User: The target is a TIGR04255 family protein from Actinomycetes.

Target sequence: MGRAPLAQVIIQVTFPVVARLQTLAGVAPLQDALGEQFPYMNRNKIHQLSMMVGPAGPAASESNETWVNEFTNDDGWTLSVTESSASLSVSGGDYPGLQKIEEMFERVCVALVEAVRVSRCDRIGTRYMNVVRTDSPGWSTWFKPQIVGLADPALIAPERLVATITETRLRRPPTGSFAWAVDKPVEGITRYGVVPAGSVIAGVPPRPLDSPSLVLDIDMFIAAPQKFVPKALAEQFNELHAEIEKIFFWAVTDAGKGQFELTVRDEEGA

Starting minibinder: MPSHAAMVRNANRGPQRATLETPAGARVYAEYDAETGELTIRVENFPTLARVTATVTEDEETGEITLLVEVEDL

Modelled complex:
């Protein structure tokens, strides 16, 4: 358990289309397999229209429709399954720590293989999103200057700052000294800075932030095809989490480590 | 990245409309007509490249419709 400003944790796998996941009848075996862990199920039809827009106006758009099978429980876990993906998520307030989320993730993967016959994985990723909503003490108390950046009131008057966001892309190439369960590159996208009230964090339920907030959003993933092996995927999640933890600890001040280290000292919180 | 968003949620199946103005003054107008299934987006005043997404979620059991509009600066 800890004082980390965690807003959301997401673990996602993607896979080639599994046609049976498009219908209620095809999903029923998965519901049966996960009924004790996720007693509530709902299906949502999603219509999405996306377009690129710039000074010259809108460009070609894309639209799609899909069904999302949403499994939930009383502990605040959500498993969202489409024809080509499964995403396990939990809010920071309900986050039970690394060991318990890894165990649930592996159980979900087993159910995907046994009940639905998923055989390949195209991507596994995990994303830990941290949000700090208060400015007292200031964000520089908890986060290093490189994270706070131009949001420092000594650099830009607070009333002039609307938003400042940095995206850093990472890649860890395979090395001879690396002892991963699979020999595949690890990639990451870290987004950080200060966003205004009204902002929504991608990948969480749309709840606009009610105040200016510092965001530290760490997404680590392996985007390479592999056989869908539940134990191997759970091990990969654990390693992706270790990369996220390294980035988080690098990003915080000594005071921040003190404030947040309670989560790391919990044997279950990793 | 965090995005700017507006959401309308309604069990009434009349037209769903959402508008969003970003801090930079860009505006998005989205409308969904549940009877026809038509989803449209109109945009104004985008000084830089952005991705605009409108997402309609229809809950199969309750019939509730959510229209979410998001702007992600690129």
């Amino acid at each position: 358990m800890g004082r980390a400003p965690l807003a959301q944790v997401i673990i996602q796998v993607t896979f080639p289309v599994v046609a049976r996941l498009q219908t209620l009848a095809g999903v029923a075996p998965l519901q049966d397999a996960l009924g004790e862990q996720f007693p509530y199920m709902n299906r949502n039809k999603i219509h999405q229209l996306s377009m690129m827009v710039g000074p010259a106006g809108p460009a070609a758009s894309e639209s799609n429709e899909t069904w999302v099978n949403e499994f939930t429980n009383d502990d605040g876990w959500t498993l969202s399954v489409t024809e080509s993906s499964a995403s396990l998520s939990v809010s920071g307030g309900d986050y039970p720590g690394l060991q318990k989320i890894e165990e649930m993730f592996e159980r979900v993967c087993v159910a995907l293989v046994e009940a639905v016959r998923v055989s390949r994985c195209d991507r596994i990723g995990t994303r830990y999103m941290n949000v700090v909503r208060t400015d007292s003490p200031g964000w520089s108390t908890w986060f290093k200057p490189q994270i706070v950046g131009l949001a420092d009131p000594a650099l830009i008057a607070p009333e002039r700052l609307v938003a400042t966001i940095t995206e850093t892309r990472l890649r860890r190439p395979p090395t001879g000294s690396f002892a991963w369960a699979v020999d595949k590159p690890v990639e990451g996208i870290t987004r950080y800075g200060v966003v205004p009230a009204g902002s929504v964090i991608a990948g969480v339920p749309p709840r606009p932030l009610d105040s200016p907030s510092l965001v530290l959003d760490i997404d680590m993933f392996i985007a390479a095809p592999q056989k869908f092996v539940p134990k191997a995927l759970a091990e990969q999640f654990n390693e992706l989490h270790a990369e996220i933890e390294k980035i988080f600890f690098w990003a915080v001040t000594d005071a921040g480590k003190g404030q947040f280290e309670l989560t790391v000292r919990d044997e279950e919180g990793a | 990245m965090p995005s700017h968003a507006a959401m309308v949620r309604n069990a009434n199946r009349g037209p769903q409309r959402a508008t969003l103005e970003t801090p930079a003054g860009a505006r998005v107008y989205a409308e969904y007509d549940a009877e026809t299934g038509e989803l449209t987006i109109r945009v104004e005043n985008f000084p830089t490249l952005a991705r605009v997404t409108a997402t309609v979620t229809e809950d199969e059991e309750t019939g509730e419709i959510t229209l979410l509009v998001e702007v992600e600066d690129l």

Expert: All structures and binding effects discussed here are computed, not measured in a laboratory.

User: The first round changes the binder's Pro2 to Leu, Phe46 to Val, Leu49 to Met and Glu60 to Tyr. On the target, Pro2 touches Val195, Phe46 meets Val53 and Gly54, Leu49 touches Met52, and Glu60 forms a salt bridge with Arg43. What happens?

Expert: Predicted affinity decreases. Leu2 and Met49 reach more of the target, but Tyr60 cannot keep the salt bridge, and packing against target Met51 and Pro58 recedes. These losses may outweigh the gains.

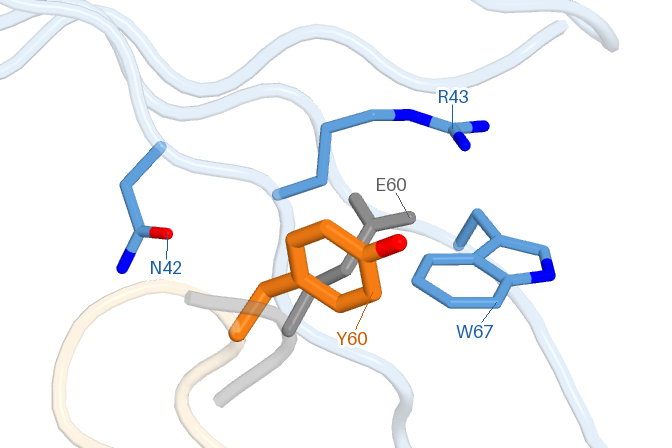
Glu60 to Tyr beside target Asn42, Arg43 and Trp67, with the old side chain gray, the new one orange and target residues blue. In every panel, a dashed line is a polar contact in that particular model; some don't hold up in repeat predictions, and the text doesn't count them.

User: What about Met1 to Glu, Phe46 to Gln, Ala50 to Met and Glu60 to Gln? Met1 rests on target Arg191, and Ala50 pairs with target Val53 through its backbone.

Expert: This is a poorer predicted binder. Positions 46 and 50 keep their contacts, but Glu1 finds no steady partner. Gln60 resembles glutamate without the charge, so the missing salt bridge is again a suspect.

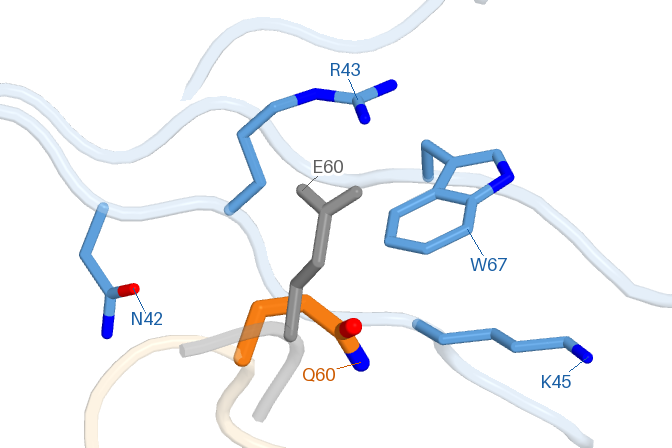
Glu60 to Gln near target Asn42, Arg43, Lys45 and Trp67.

User: Next come Gly37 to Asp, Val43 to Pro and Asp59 to Asn. Gly37 has no steady contact, Val43 touches target Val53 and Pro58, and Asp59 hydrogen-bonds to target Asn42.

Expert: The predicted effect is positive, and this becomes the parent. Asp37 forms a salt bridge with target Lys45 and a hydrogen bond with His47, despite the like charge of nearby Glu65. Pro43 adds packing against target Met51, while Asn59 switches to Asn44. The charge pair and nonpolar packing could both contribute.

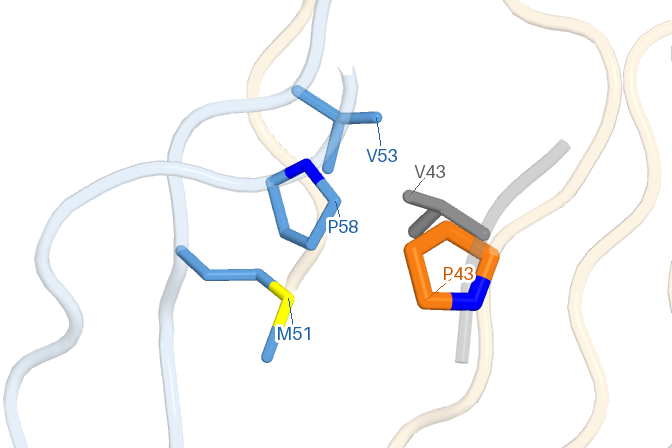
Val43 to Pro with target Met51, Val53 and Pro58.

User: And Ile41 to Val, Val56 to Pro and Leu68 to His? Ile41 lies against target Leu49 and Met51, Val56 pairs with the His47 backbone, and Leu68 touches Pro206.

Expert: Predicted affinity decreases sharply, and no reliable binding arrangement emerges. Proline lacks a backbone amide hydrogen, so it may break the strand pairing, though the other replacements could share the blame.

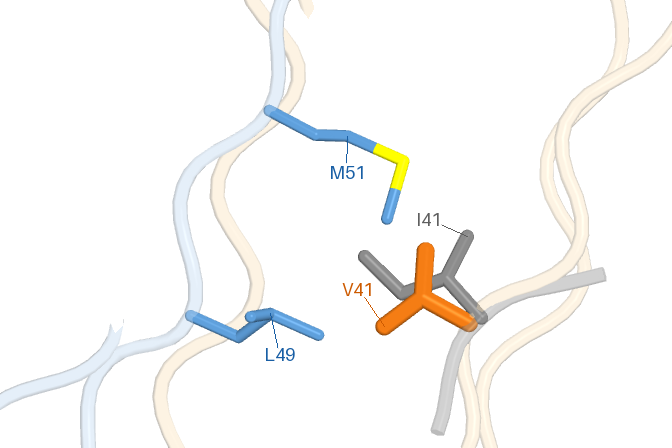
Ile41 to Val beside target Leu49 and Met51.

User: How about Met7 to Glu, Leu39 to Phe, Ala50 to Ser and Leu68 to Phe? Met7 touches target Pro206, and Leu39 lies across His47, Gln48 and Leu49.

Expert: Predicted affinity is essentially unchanged, so the parent stays. Phe39 covers the same patch and Ser50 keeps the backbone bond, perhaps preserving the essentials. Glu7 loses contact, and Phe68 shifts to target Arg207.

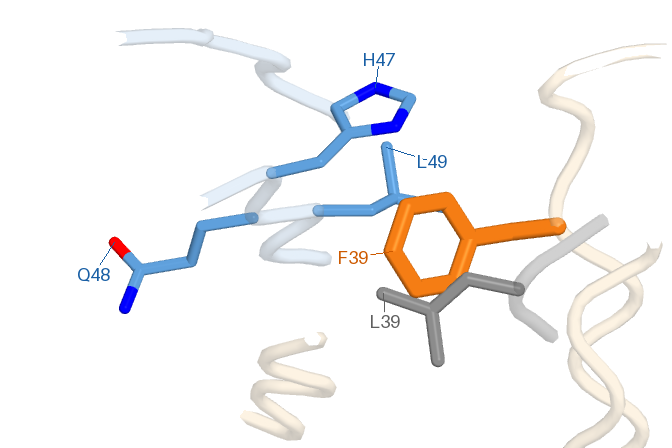
Leu39 to Phe against target His47, Gln48 and Leu49.

User: Take Asp37 to Gln, Leu39 to Arg and Glu58 to Gln. Asp37 holds target Lys45 and His47, and Glu58 pairs with the Lys45 backbone.

Expert: The set is predicted to destabilize the complex. Gln58 keeps its backbone bond, but Gln37 loses both partners and Arg39 touches only His47. Trading an acid for a base near target Lys45 is probably unfavorable.

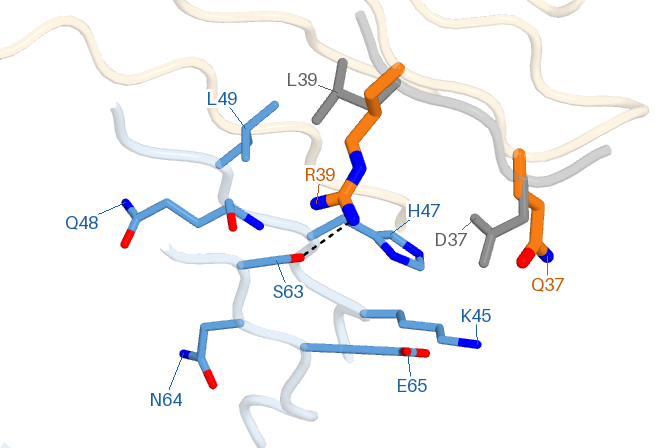
Leu39 to Arg and Asp37 to Gln near target Lys45, His47, Leu49 and Glu65.

User: What follows from Met1 to Ala, Leu39 to Tyr, Leu49 to Phe and Leu74 to Phe? Met1 now touches target Ile165, while binder Leu49 and Leu74 both meet target Met52.

Expert: A weaker binder is expected. Tyr39 hydrogen-bonds to target His47, but Ala1 and Phe74 make no lasting contact, and Phe49 moves to Val53 and Gly54. Losing both leucines from Met52 may be costly.

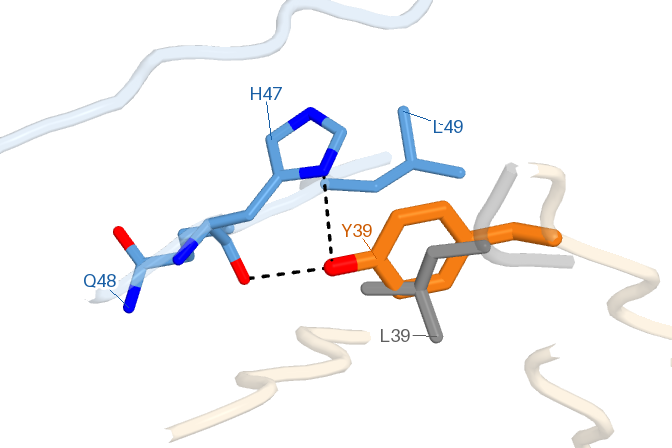
Leu39 to Tyr beside target His47, Gln48 and Leu49.

User: Consider Ser3 to Asp, Leu39 to His and Pro43 to Glu. Ser3 bonds to the target's Val200 backbone through both backbone and side chain, and Pro43 contacts Met51, Val53 and Pro58.

Expert: The predicted effect is negative. Asp3 lets go, His39 loses target Gln48, and Glu43 retains only Val53. Charged side chains probably suit these largely nonpolar surroundings poorly.

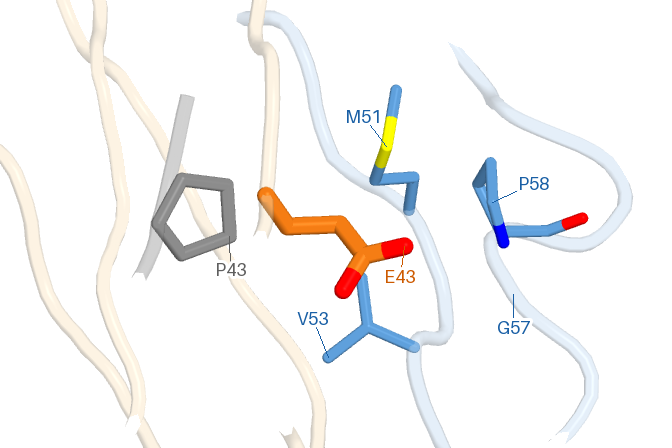
Pro43 to Glu near target Met51, Val53, Gly57 and Pro58.

User: Another round has Ser3 to Val, Ile41 to Thr, Leu49 to Tyr and Val56 to Ile. These residues contact target Val200, Leu49 and Met51, Met52, and His47, respectively.

Expert: Predicted affinity decreases. Val3 and Ile56 keep their backbone bonds, but serine's hydroxyl bond is gone. Thr41 only grazes its partners, and Tyr49 leaves target Met52 for Gly54 and Pro55. Thinner hydrophobic packing is a plausible cause.

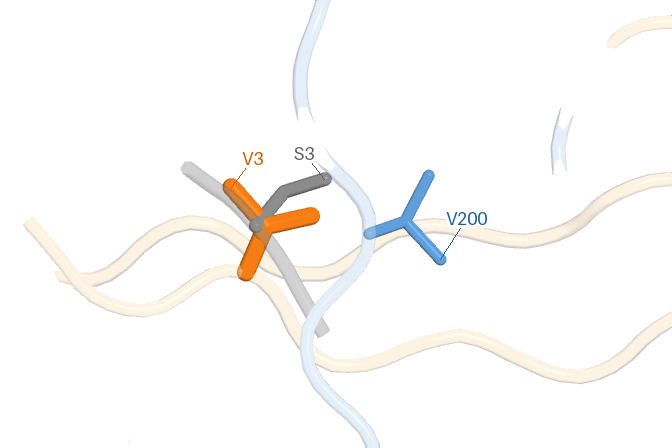
Ser3 to Val beside target Val200.

User: What about Pro47 to Val, Thr55 to Asn and Leu68 to Thr? Pro47 brushes target Pro55, Thr55 hydrogen-bonds to Gln48, and Leu68 rests on Pro206.

Expert: This is a much poorer predicted binder. Asn55 keeps the bond and adds packing on target Ile46 and Gln48, but Val47 and Thr68 lack steady contacts. The binder's first strand also loses its hold on target Val195 and Val200, which may explain the size of the drop.

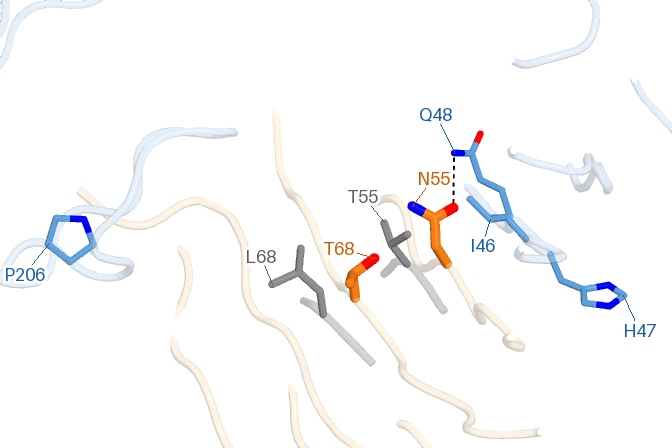
Thr55 to Asn and Leu68 to Thr with target Ile46, His47, Gln48 and Pro206.

User: Now Ala5 to Leu, Leu39 to Tyr and Phe46 to Arg. Ala5 sits against target Val200, Leu39 spans His47 to Leu49, and Phe46 covers Val53 and Gly54.

Expert: These are predicted to destabilize the complex greatly. Leu5 still touches Val200, and Tyr39 and Arg46 bond to the target backbone at His47 and Gly54. However, binder Met1 and Pro2 lose their packing and Ser3 its strand pairing. Bulk at position 5 may displace that segment.

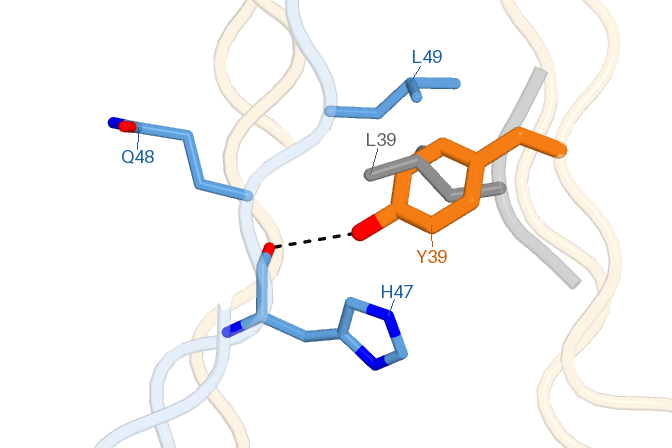
Leu39 to Tyr with target His47, Gln48 and Leu49.

User: And Ser3 to Asn, Pro43 to Val, Val52 to Asp and Glu58 to Tyr? Val52 pairs with the target's Met51 backbone and touches Val53. The others contact target Val200, the patch around Val53, and Lys45, respectively.

Expert: A far weaker binder is expected, and the complex cannot be modelled with confidence. Asp52 is a likely culprit, since it puts charge on a hydrophobic surface and favors strands poorly, but its effect is not isolated.

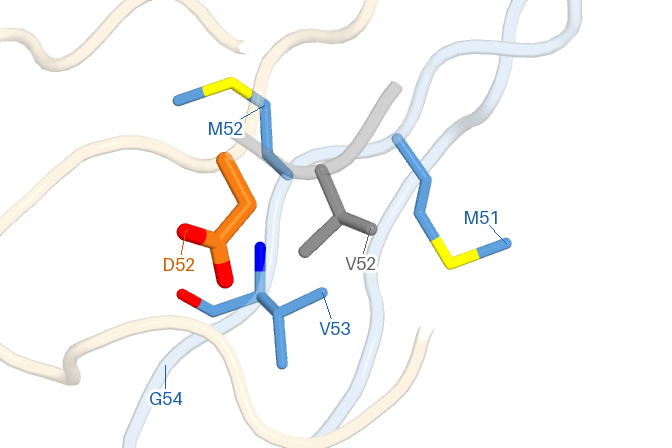
Val52 to Asp, overlaid on the parent's pose, near target Met51, Met52, Val53 and Gly54.

User: How do Pro2 to Phe, His4 to Leu, Asn45 to Pro and Phe46 to Leu fare? Pro2 touches target Val195, His4 skims Pro196, Gly198 and Ser199, Asn45 has no steady partner, and Phe46 meets Val53 and Gly54.

Expert: Predicted affinity increases, making this the parent. Phe2 spreads across target Ala163, Ile165, Val195, Pro196 and Ser199, and Leu4 settles on Gly198. Pro45 meets target Pro55 and Gly57, Leu46 gains a backbone bond to Gly54, and Met1 gains one to Ala202. Broader nonpolar coverage probably helps, even though Ser3 loses its side-chain bond.

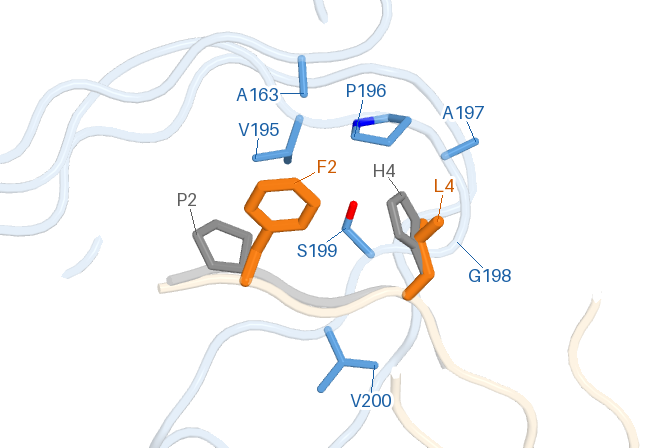
Pro2 to Phe and His4 to Leu beside target Ala163 and Val195 through Val200.

User: What about Ala5 to Lys, Leu46 to Phe, Glu58 to Asp and Glu61 to Trp? Ala5 bonds to the target's Gly198 backbone and touches Val200, Leu46 holds Val53 and Gly54, Glu58 pairs with Lys45, and Glu61 grazes Met41 and Asn42.

Expert: The predicted effect is strongly negative. Phe46 and Asp58 keep their backbone bonds, and Trp61 engages target Leu24 and Met41 through Arg43. Yet Lys5 loses contact and binder Met1 detaches, again suggesting little room at position 5.

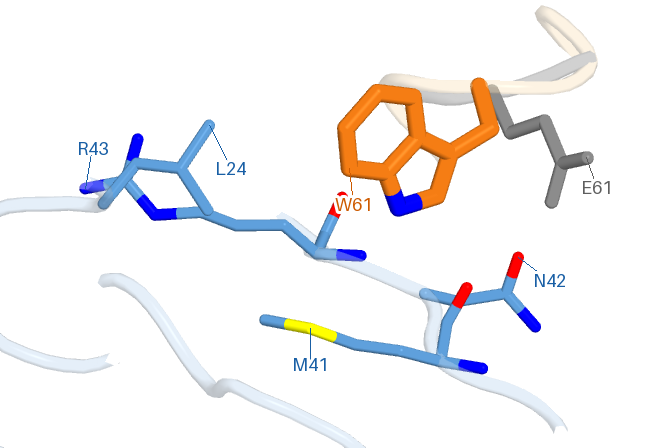
Glu61 to Trp near target Leu24, Met41, Asn42 and Arg43.

User: Which design is best overall, and what does this target want?

Expert: The best combines Gly37 to Asp, Val43 to Pro and Asp59 to Asn with Pro2 to Phe, His4 to Leu, Asn45 to Pro and Phe46 to Leu. It is a far better predicted binder than the start.

Final sequence: MFSLAAMVRNANRGPQRATLETPAGARVYAEYDAETDELTIRPEPLPTLARVTATVTENEETGEITLLVEVEDL

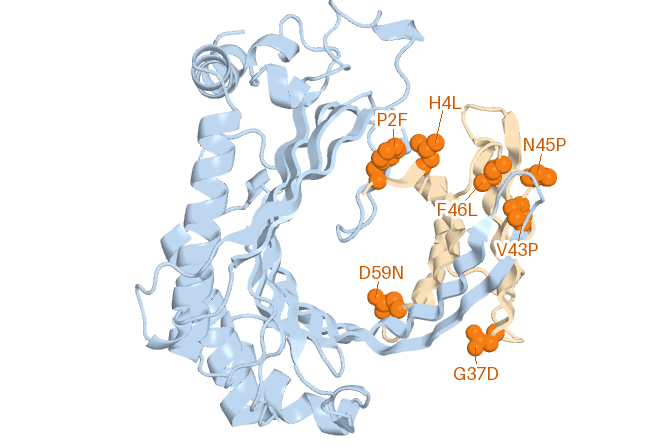
The final complex, with the target pale blue, the binder pale orange and side chains that differ from the start as orange spheres.

The predictions favor backbone pairing at two sites: binder residues 50 to 60 along target Arg43 to Val53, and the binder's N-terminus along target Gly198 to Ala202. At the N-terminus, they favor a broad hydrophobic Phe2 followed by small Ser3 and Ala5. Elsewhere, nonpolar Leu39, Ile41, Pro43, Pro45, Leu46 and Val52 cover the target's strand and adjoining loop, while Leu49 and Leu74 meet target Met52 and Leu68 meets Pro206. Acids at binder positions 37 and 60 complement target Lys45 and Arg43.

The predictions disfavor proline at position 56, charge at 3, 39, 43 or 52, bulk at 5, and neutralizing either of those acids. Because every round combines replacements, these preferences remain inferences.